# Tuning a nanobody against an antibiotic biosynthesis monooxygenase

The target was an antibiotic biosynthesis monooxygenase from Pseudomonadota, possibly a single domain of a longer protein. Its binding site ran from a helix, through a short loop, into a β-strand. The binder was a nanobody (VHH) of 123 residues.

Target sequence: MIAVIATITLREHSRDAFLQRMKQLVPLVLEEEGCIEYGPYIDIDAPAGKFDQDANSVIMIERWESEAHLQAHSVAAHMQAYRQDVACWVVSVSLRVLEQA

Starting nanobody: QVQLVESGGGLVQAGGSLRLSCAASGFTFGILETGWYRQAPGKEREFVAAISEVDGSTYYADSVKGRFTISRDNAKNTVYLQMNSLKPEDTAVYYCAVDAWERGPHLIFRIYWGQGTQVTVSS

Predicted starting complex, target first:
């Protein structure tokens, strides 16, 4: 079982559109073999300075049964379609693949 | 330094053809996919076509299937978009985009964009 943290950096003013497209993607990913958890998160609304915040980021929190399942996910047709649709909003994605300590 | 140079845009009559080129240079890390996007005035940039650098698979937006063909010349590190049966609705600035990965303290994927080339299709 592995965990994935993907930090998606978005162009200014693109996050709402990106999240709307993500709502269509998430159900498809949850149907993939080996997908345990998959969803987008944003920083909570909190007083200034209490927590780090970035209005132009979305963090994916994922869990997969194995690295092989994650690899199959990366080449799935719905992931290809998603990447094409969001390319105009996404600046970069920082990916970390983690095991339980 | 990374550079994407687009060429081949211009003015063409409906039913005509154009061939766009995207020459990539300066990449010191892995290219995963090269694609074409377009943006008409007042609209969001939209996907047109892409080719995978890994296995050569091609992908097309429904609005261009059967009319546009994407291809790659590996020797020249250049991706082409052949646009046939052009319609006024195809009028837009066409952008080349490269999806690449790089290694740092962790894995980073970035999208690199060209400057755009104007395609105008008159009736």
């Amino acid at each position: 079982m592995i965990a994935v943290i993907a930090t998606i950096t978005l162009r200014e003013h693109s996050r709402d559109a990106f999240l709307q497209r993500m709502k269509q993607l998430v159900p498809l990913v949850l149907e993939e073999e080996g997908c345990i958890e998959y969803g987008p998160y944003i920083d909570i609304d909190a007083p200034a300075g209490k927590f780090d915040q970035d209005a132009n980021s979305v963090i994916m929190i994922e869990r997969w049964e194995s690295e092989a399942h994650l690899q199959a996910h990366s080449v799935a047709a719905h992931m290809q379609a998603y990447r094409q649709d969001v390319a105009c909003w996404v600046v970069s994605v920082s990916l970390r693949v983690l095991e339980q300590a | 330094q990374v550079q994407l140079v687009e060429s081949g845009g211009g003015l063409v009559q409906a039913g005509g053809s154009l061939r766009l080129s995207c020459a990539a240079s300066g990449f010191t890390f892995g290219i995963l996919e090269t694609g074409w996007y377009r943006q008409a005035p007042g609209k969001e940039r939209e996907f047109v076509a892409a080719i995978s650098e890994v296995d050569g698979s091609t992908y097309y937006a429904d609005s261009v299937k059967g009319r546009f063909t994407i291809s790659r010349d590996n020797a020249k590190n250049t991706v082409y978009l052949q646009m046939n049966s052009l319609k006024p609705e195809d009028t837009a600035v066409y952008y080349c985009a490269v999806d690449a990965w790089e290694r740092g303290p962790h894995l980073i994927f970035r999208i690199y964009w060209g400057q755009g080339t104007q395609v105008t299709v008159s009736s």

Numbering is sequential along each chain and follows no antibody scheme. Every target residue discussed lies between 80 and 96, and every binder residue lies outside that range. All the structures and effects on binding described here came from computation, and none from experiment.

In the starting model, the binder's CDR3 lay along the target strand, Val91 to Arg96. CDR1, CDR2 and several framework residues faced the target helix around Gln80, Gln84 and Ala87. Each mutant was built on the best design so far, called the working design, and compared with it.

## H106F + L107Y + I108L

The predicted affinity of H106F + L107Y + I108L was lower than that of the starting design. In CDR3, His106 had hydrogen-bonded to the target's Ser94 and rested against Arg96. Leu107 had met Leu95 through both packing and a backbone hydrogen bond, while Ile108 only grazed Val93. Phenylalanine cannot make histidine's side-chain hydrogen bond, and tyrosine is bulkier than leucine. The mutant had no reliable modelled placement, however, and no single substitution could be blamed.

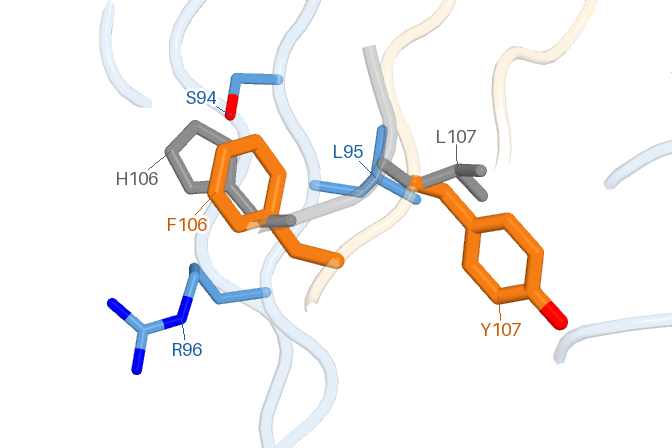
L107Y and H106F are shown near Ser94, Leu95 and Arg96, with old side chains in gray, new ones in orange and target residues in blue. Dashes in these pictures mark polar contacts in a single prediction; the discussion ignores those that don't recur across predictions.

## A50M + F109Y + R110K

With A50M + F109Y + R110K, modelled binding dropped. Ala50 in CDR2 had made no lasting contact, and Arg110 in CDR3 had only brushed the target's Val91 and Ser92. Phe109 had been more involved, pairing its backbone with Val93 and packing against Leu95. That made it the natural suspect, but the mutant's position on the target was too uncertain to check.

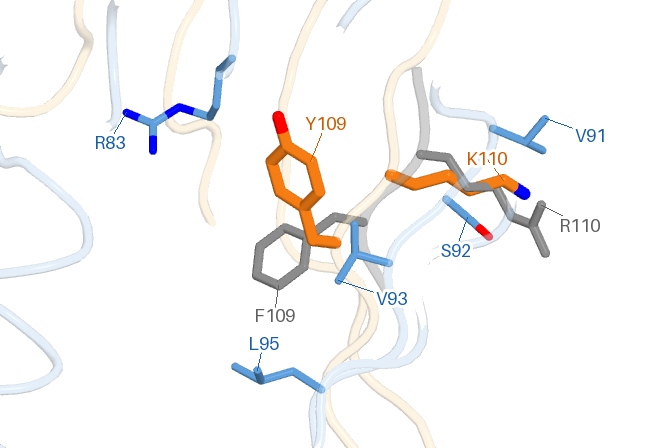
F109Y and R110K are shown with the target's Arg83, Val91, Ser92, Val93 and Leu95.

## E33I

Once the binder acquired E33I, the complex was expected to be less stable. Glu33 in CDR1 had hydrogen-bonded to Gln80 on the target helix. No dependable arrangement emerged for the mutant, but an isoleucine side chain cannot form that bond, which suggested that Gln80 needed a polar partner.

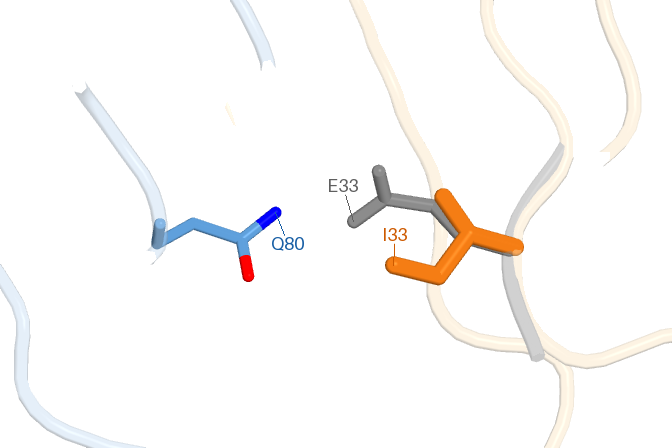
E33I is shown beside the target's Gln80, with the mutant laid onto the earlier design's pose.

## Y59L + L107Y + I108T

Modelling Y59L + L107Y + I108T indicated severely impaired binding. The mutant removed the CDR2 ring of Tyr59, which had lain against the target's Gln80. It also enlarged the side chain facing Leu95 and made position 108 polar. Both the helix and strand contacts may have suffered, though without a trustworthy structure the effects could not be separated.

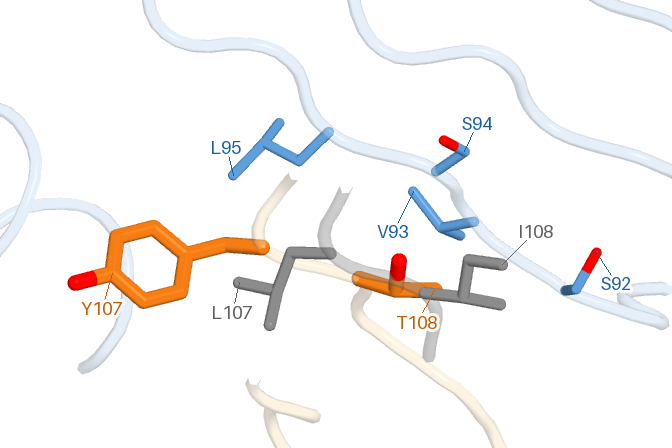
L107Y and I108T are shown along the target strand from Ser92 to Leu95.

## F109Y

On its own, F109Y seemed to lower the computed affinity, and again the binder could not be placed with confidence. Tyrosine differs from phenylalanine by one hydroxyl group, which adds length and needs water or a hydrogen-bond partner. The nonpolar surroundings of the target's Val93 and Leu95 plausibly accommodated it poorly.

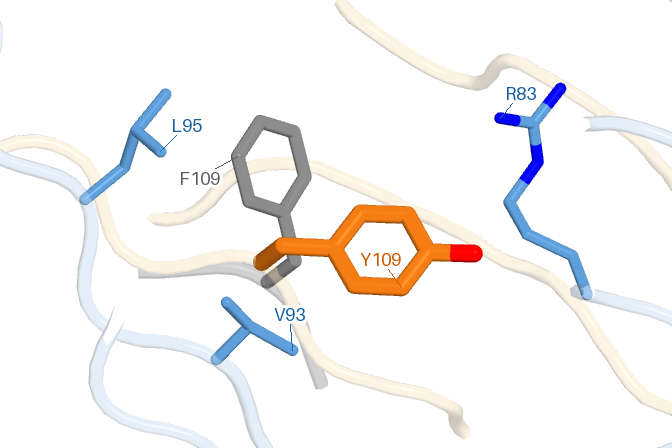
F109Y is shown with the target's Arg83, Val93 and Leu95.

## Y59F

With Y59F, modelled binding held about steady. Phe59 lay against the target's Gln80 just as Tyr59 had, so the ring appeared to supply the contact and the hydroxyl to add little. The starting sequence remained the working design.

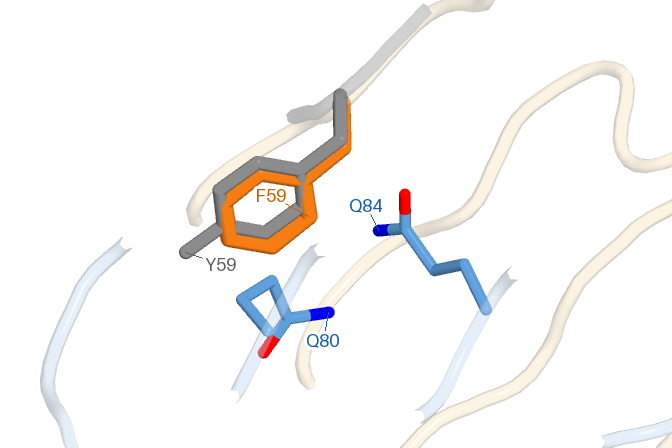
Y59F is shown beside the target's Gln80 and Gln84.

## F109L

Given F109L, the complex was predicted to be more stable. Leu109 kept the backbone hydrogen bond to the target's Val93 but gave up the packing against Leu95, which the binder's Trp101 now took on. His106 also lost its hydrogen bond to Ser94. A smaller hydrophobic side chain may have let CDR3 settle more comfortably against the strand, outweighing the lost contacts. This mutant became the working design.

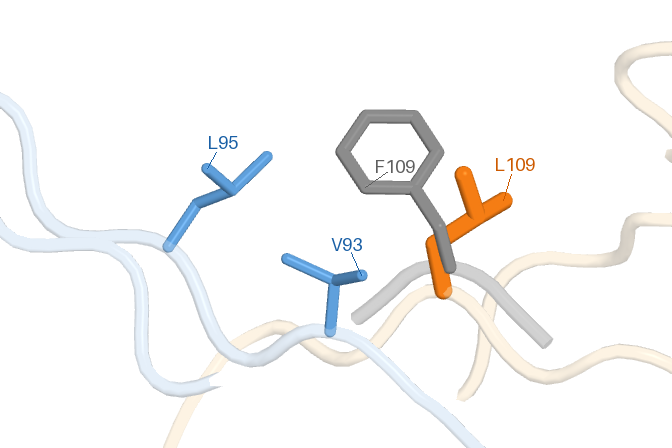
F109L is shown with the target's Val93 and Leu95.

## E33Q

In the model, E33Q enhanced binding. Gln33 hydrogen-bonded to the target's Gln80, as Glu33 had, so the contacts alone did not explain the gain. A neutral amide can both donate and accept hydrogen bonds, and it is cheaper to remove from water than a carboxylate. Together with the isoleucine result, this pointed to a polar but uncharged residue here. E33Q was carried forward alongside F109L.

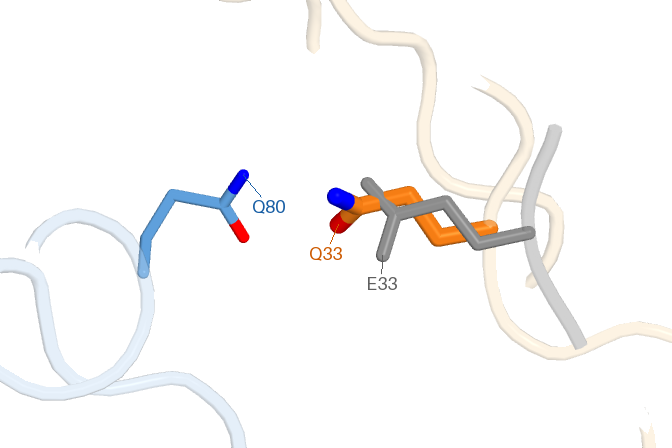
E33Q is shown beside the target's Gln80.

## E102Q + H106D + L109G

The predicted affinity of E102Q + H106D + L109G fell far below that of the working design. Position 102 made no steady contact before or after. Where His106 had only skimmed the strand, Asp106 formed a salt bridge with the target's Arg96 and a hydrogen bond to Ser94. Gly109 kept the backbone bond to Val93. Elsewhere, the binder's Trp101 gained packing against Val93 and Leu107 against Leu95, while Ile111 lost touch with Val90.

Attractive new contacts therefore did not guarantee a better design. Glycine removes a side chain and loosens the backbone, which could have been costly in a segment paired with a strand, but its effect was not isolated.

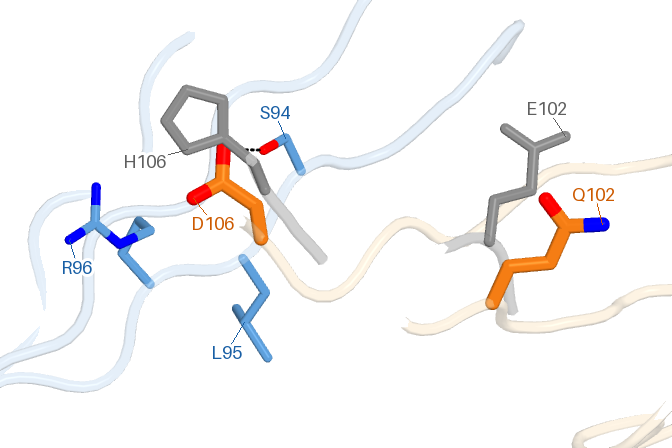
H106D and E102Q are shown with the target's Ser94, Leu95 and Arg96.

## I111F

With I111F, modelled binding dropped sharply. Ile111 in CDR3 had packed against the target's Ala87 and Val90 and formed a backbone hydrogen bond with Val91. Phe111 kept all of these, so no missing contact accounted for the loss. Possibly the ring fitted poorly where the helix turned into the strand. Isoleucine is more compact, and its β-branched shape favors an extended backbone.

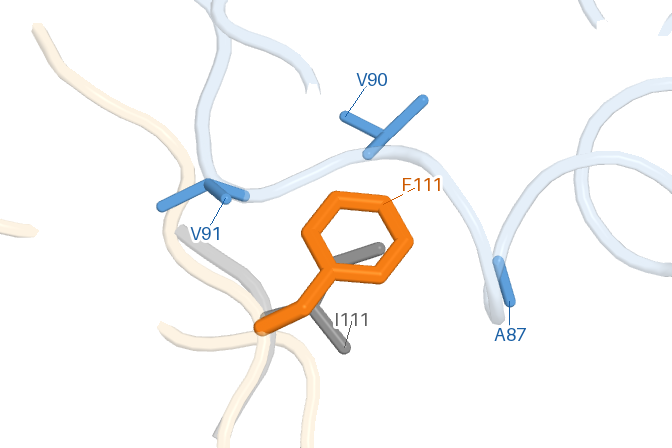
I111F is shown with the target's Ala87, Val90 and Val91.

## L107Y + I108L + R110G

With L107Y + I108L + R110G in the binder, the complex was expected to be much less stable. In the working design, Leu107 paired its backbone with the target's Leu95, Ile108 rested on Ser94, and Arg110 lay against Ser92. The mutant altered this whole stretch and yielded no credible binding geometry. Every mutant carrying Tyr107 had fared badly, though always with other substitutions present.

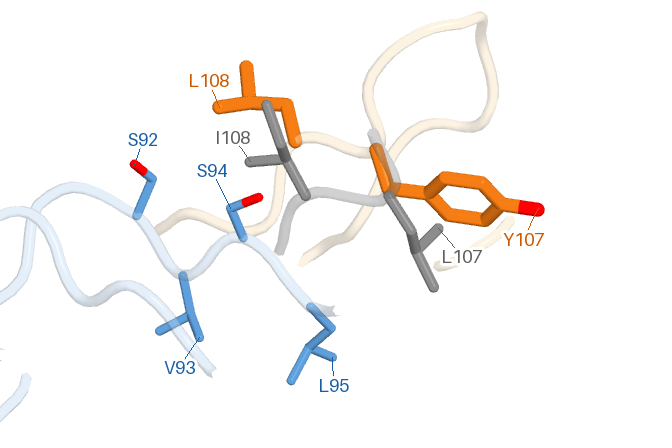
L107Y and I108L are shown along the target's Ser92 to Leu95, with the mutant laid onto the earlier design's pose.

## L107F

Modelled alone, L107F greatly impaired binding and left the binder's placement unresolved. A ring at this position was thus enough to do harm, even without a hydroxyl. The likely inference, consistent with the tyrosine mutants, was that an aromatic side chain was too bulky to let the backbone pair with the target's Leu95.

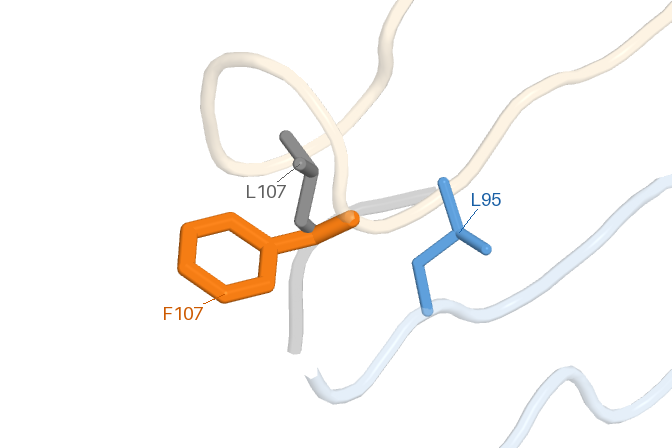
L107F is shown beside the target's Leu95, with the mutant laid onto the earlier design's pose.

## I111Y

The computed affinity of the I111Y mutant was far lower than that of the working design. Tyr111 retained the contacts with the target's Ala87, Val90 and Val91, and the binder's His106 even gained packing against Arg96. As with phenylalanine, the contacts did not reveal the cause, but the agreement suggested that this corner disfavored aromatic rings.

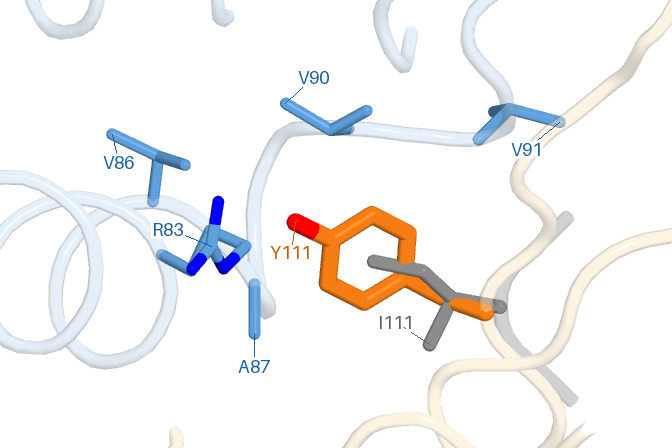
I111Y is shown among the target's Arg83, Val86, Ala87, Val90 and Val91.

## L32E + H106D + I108T

With L32E + H106D + I108T, modelled binding rose. Position 32 in CDR1 had no steady contact with the target as either leucine or glutamate. Asp106 packed against the target's Arg96 and formed a salt bridge with it. Thr108 replaced isoleucine's packing on Ser94 with a hydrogen bond, offering a hydroxyl to a hydroxyl while remaining β-branched.

Both CDR3 changes matched the polar side chains of the strand, but neither could be credited individually. Each had also appeared in a much poorer mutant, so the accompanying substitutions evidently mattered. All three entered the working design.

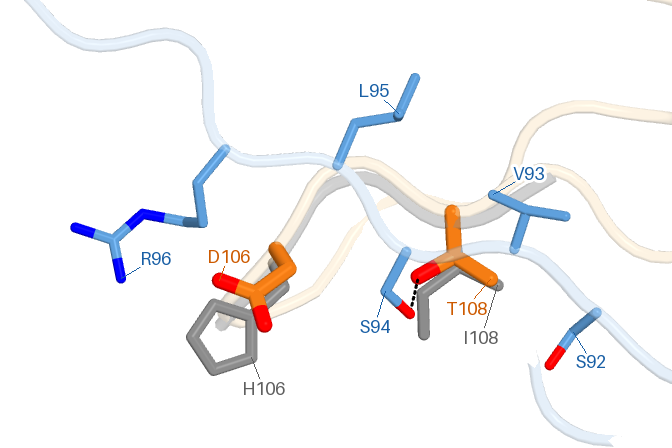
I108T and H106D are shown along the target strand from Ser92 to Arg96.

## S57I + T108I + L109Y

After S57I + T108I + L109Y, the complex was predicted to be less stable. Position 57 in CDR2 still made no lasting contact. Ile108 lost threonine's hydrogen bond to the target's Ser94 and only grazed the strand, although Asp106 picked up a bond to that serine. Tyr109 kept its backbone bond to Val93 and added packing there. The decline agreed with the earlier dislike of Tyr109, but losing Thr108 may also have contributed.

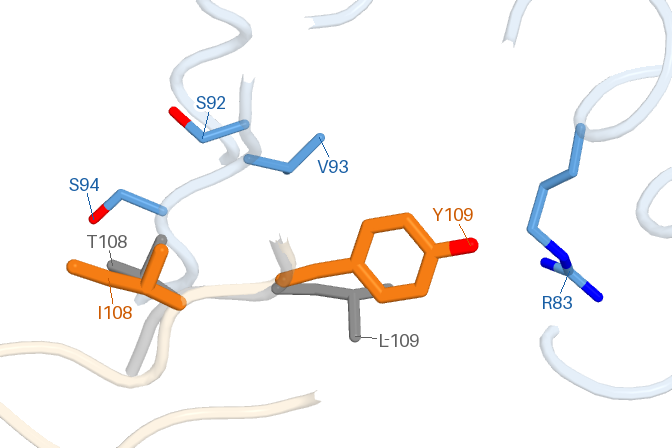
L109Y and T108I are shown with the target's Arg83, Ser92, Val93 and Ser94.

## Q33K + Y59W + R110L

In the model, Q33K + Y59W + R110L strongly impaired binding. Lys33 lost the hydrogen bond to the target's Gln80 and made only glancing contact with that residue and with Arg83, whose positive charge would not favor a lysine. Trp59 still lay against Gln80 and Leu110 against Ser92, while Thr108 gained packing on Ser94. The lost bond was the most visible defect, though the other substitutions could have shared the blame.

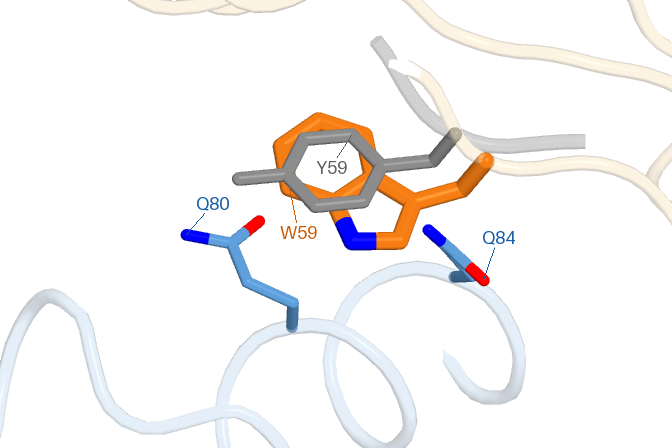
Y59W is shown beside the target's Gln80 and Gln84.

## W101Y + L109R + R110Y

The predicted affinity of W101Y + L109R + R110Y was far lower than that of the working design. Tyr101 did not maintain tryptophan's contact with the target's Leu95. Arg109 kept the backbone bond to Val93 but brought a positive charge close to the target's Arg83. Tyr110 still packed on Ser92 and Thr108 gained packing on Ser94, but Leu107 lost its backbone bond to Leu95. Charge repulsion and a looser hold on Leu95 were both plausible causes.

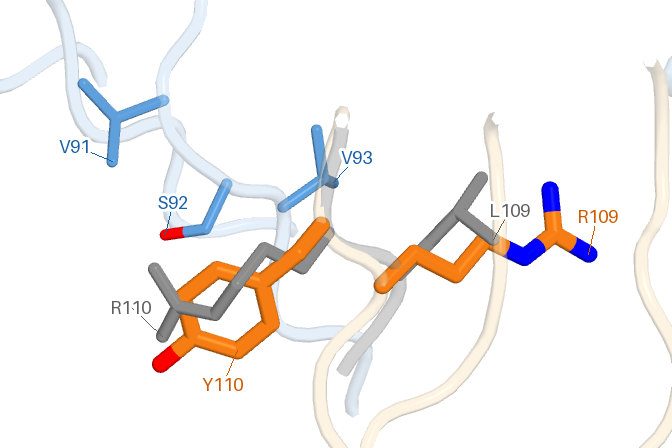
L109R and R110Y are shown with the target's Val91, Ser92 and Val93.

## The resulting design

The best design overall carried L32E + E33Q + H106D + I108T + F109L. It was predicted to bind far better than the starting nanobody, and its interface was modelled with confidence.

Final nanobody: QVQLVESGGGLVQAGGSLRLSCAASGFTFGIEQTGWYRQAPGKEREFVAAISEVDGSTYYADSVKGRFTISRDNAKNTVYLQMNSLKPEDTAVYYCAVDAWERGPDLTLRIYWGQGTQVTVSS

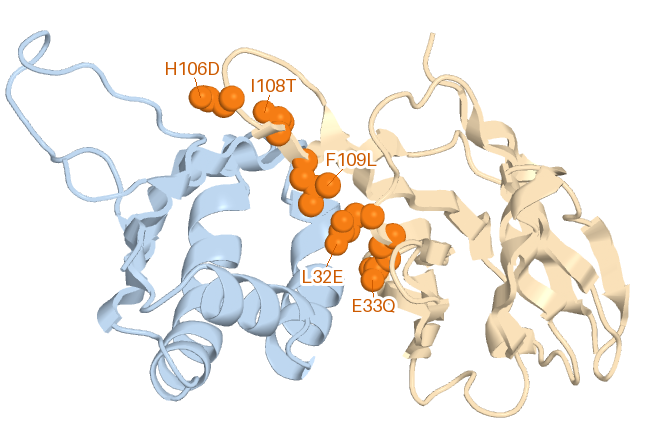
The whole final complex is shown with the target in pale blue, the binder in pale orange and the side chains that differ from the start as orange spheres.

## What this target wants from a binder

The predictions favored an extended CDR3 whose backbone paired with the target strand, joining Leu107 to Leu95, Leu109 to Val93 and Ile111 to Val91. These positions did best with medium-sized aliphatic side chains. Aromatic rings were disfavored at 107 and 111, leucine was preferred to either phenylalanine or tyrosine at 109, and mutants with glycine or arginine at 109 did badly.

Along the strand's polar side chains, the favored design placed Asp106 against the target's Arg96 and Thr108 against Ser94, although their benefit was seen only together and with Glu32. Arg110 lay against Ser92, and Trp101 covered Leu95.

On the helix, the predictions favored a neutral hydrogen-bonding residue at binder position 33, facing the target's Gln80, with tyrosine or phenylalanine at 59. The framework residues Tyr37 and Trp113 packed against Ala87, and Phe47 against Gln84, but they were never varied. The features to avoid were extra bulk at the strand-pairing positions, loss of the polar partner for Gln80 and, more tentatively, positive charge near the target's Arg83.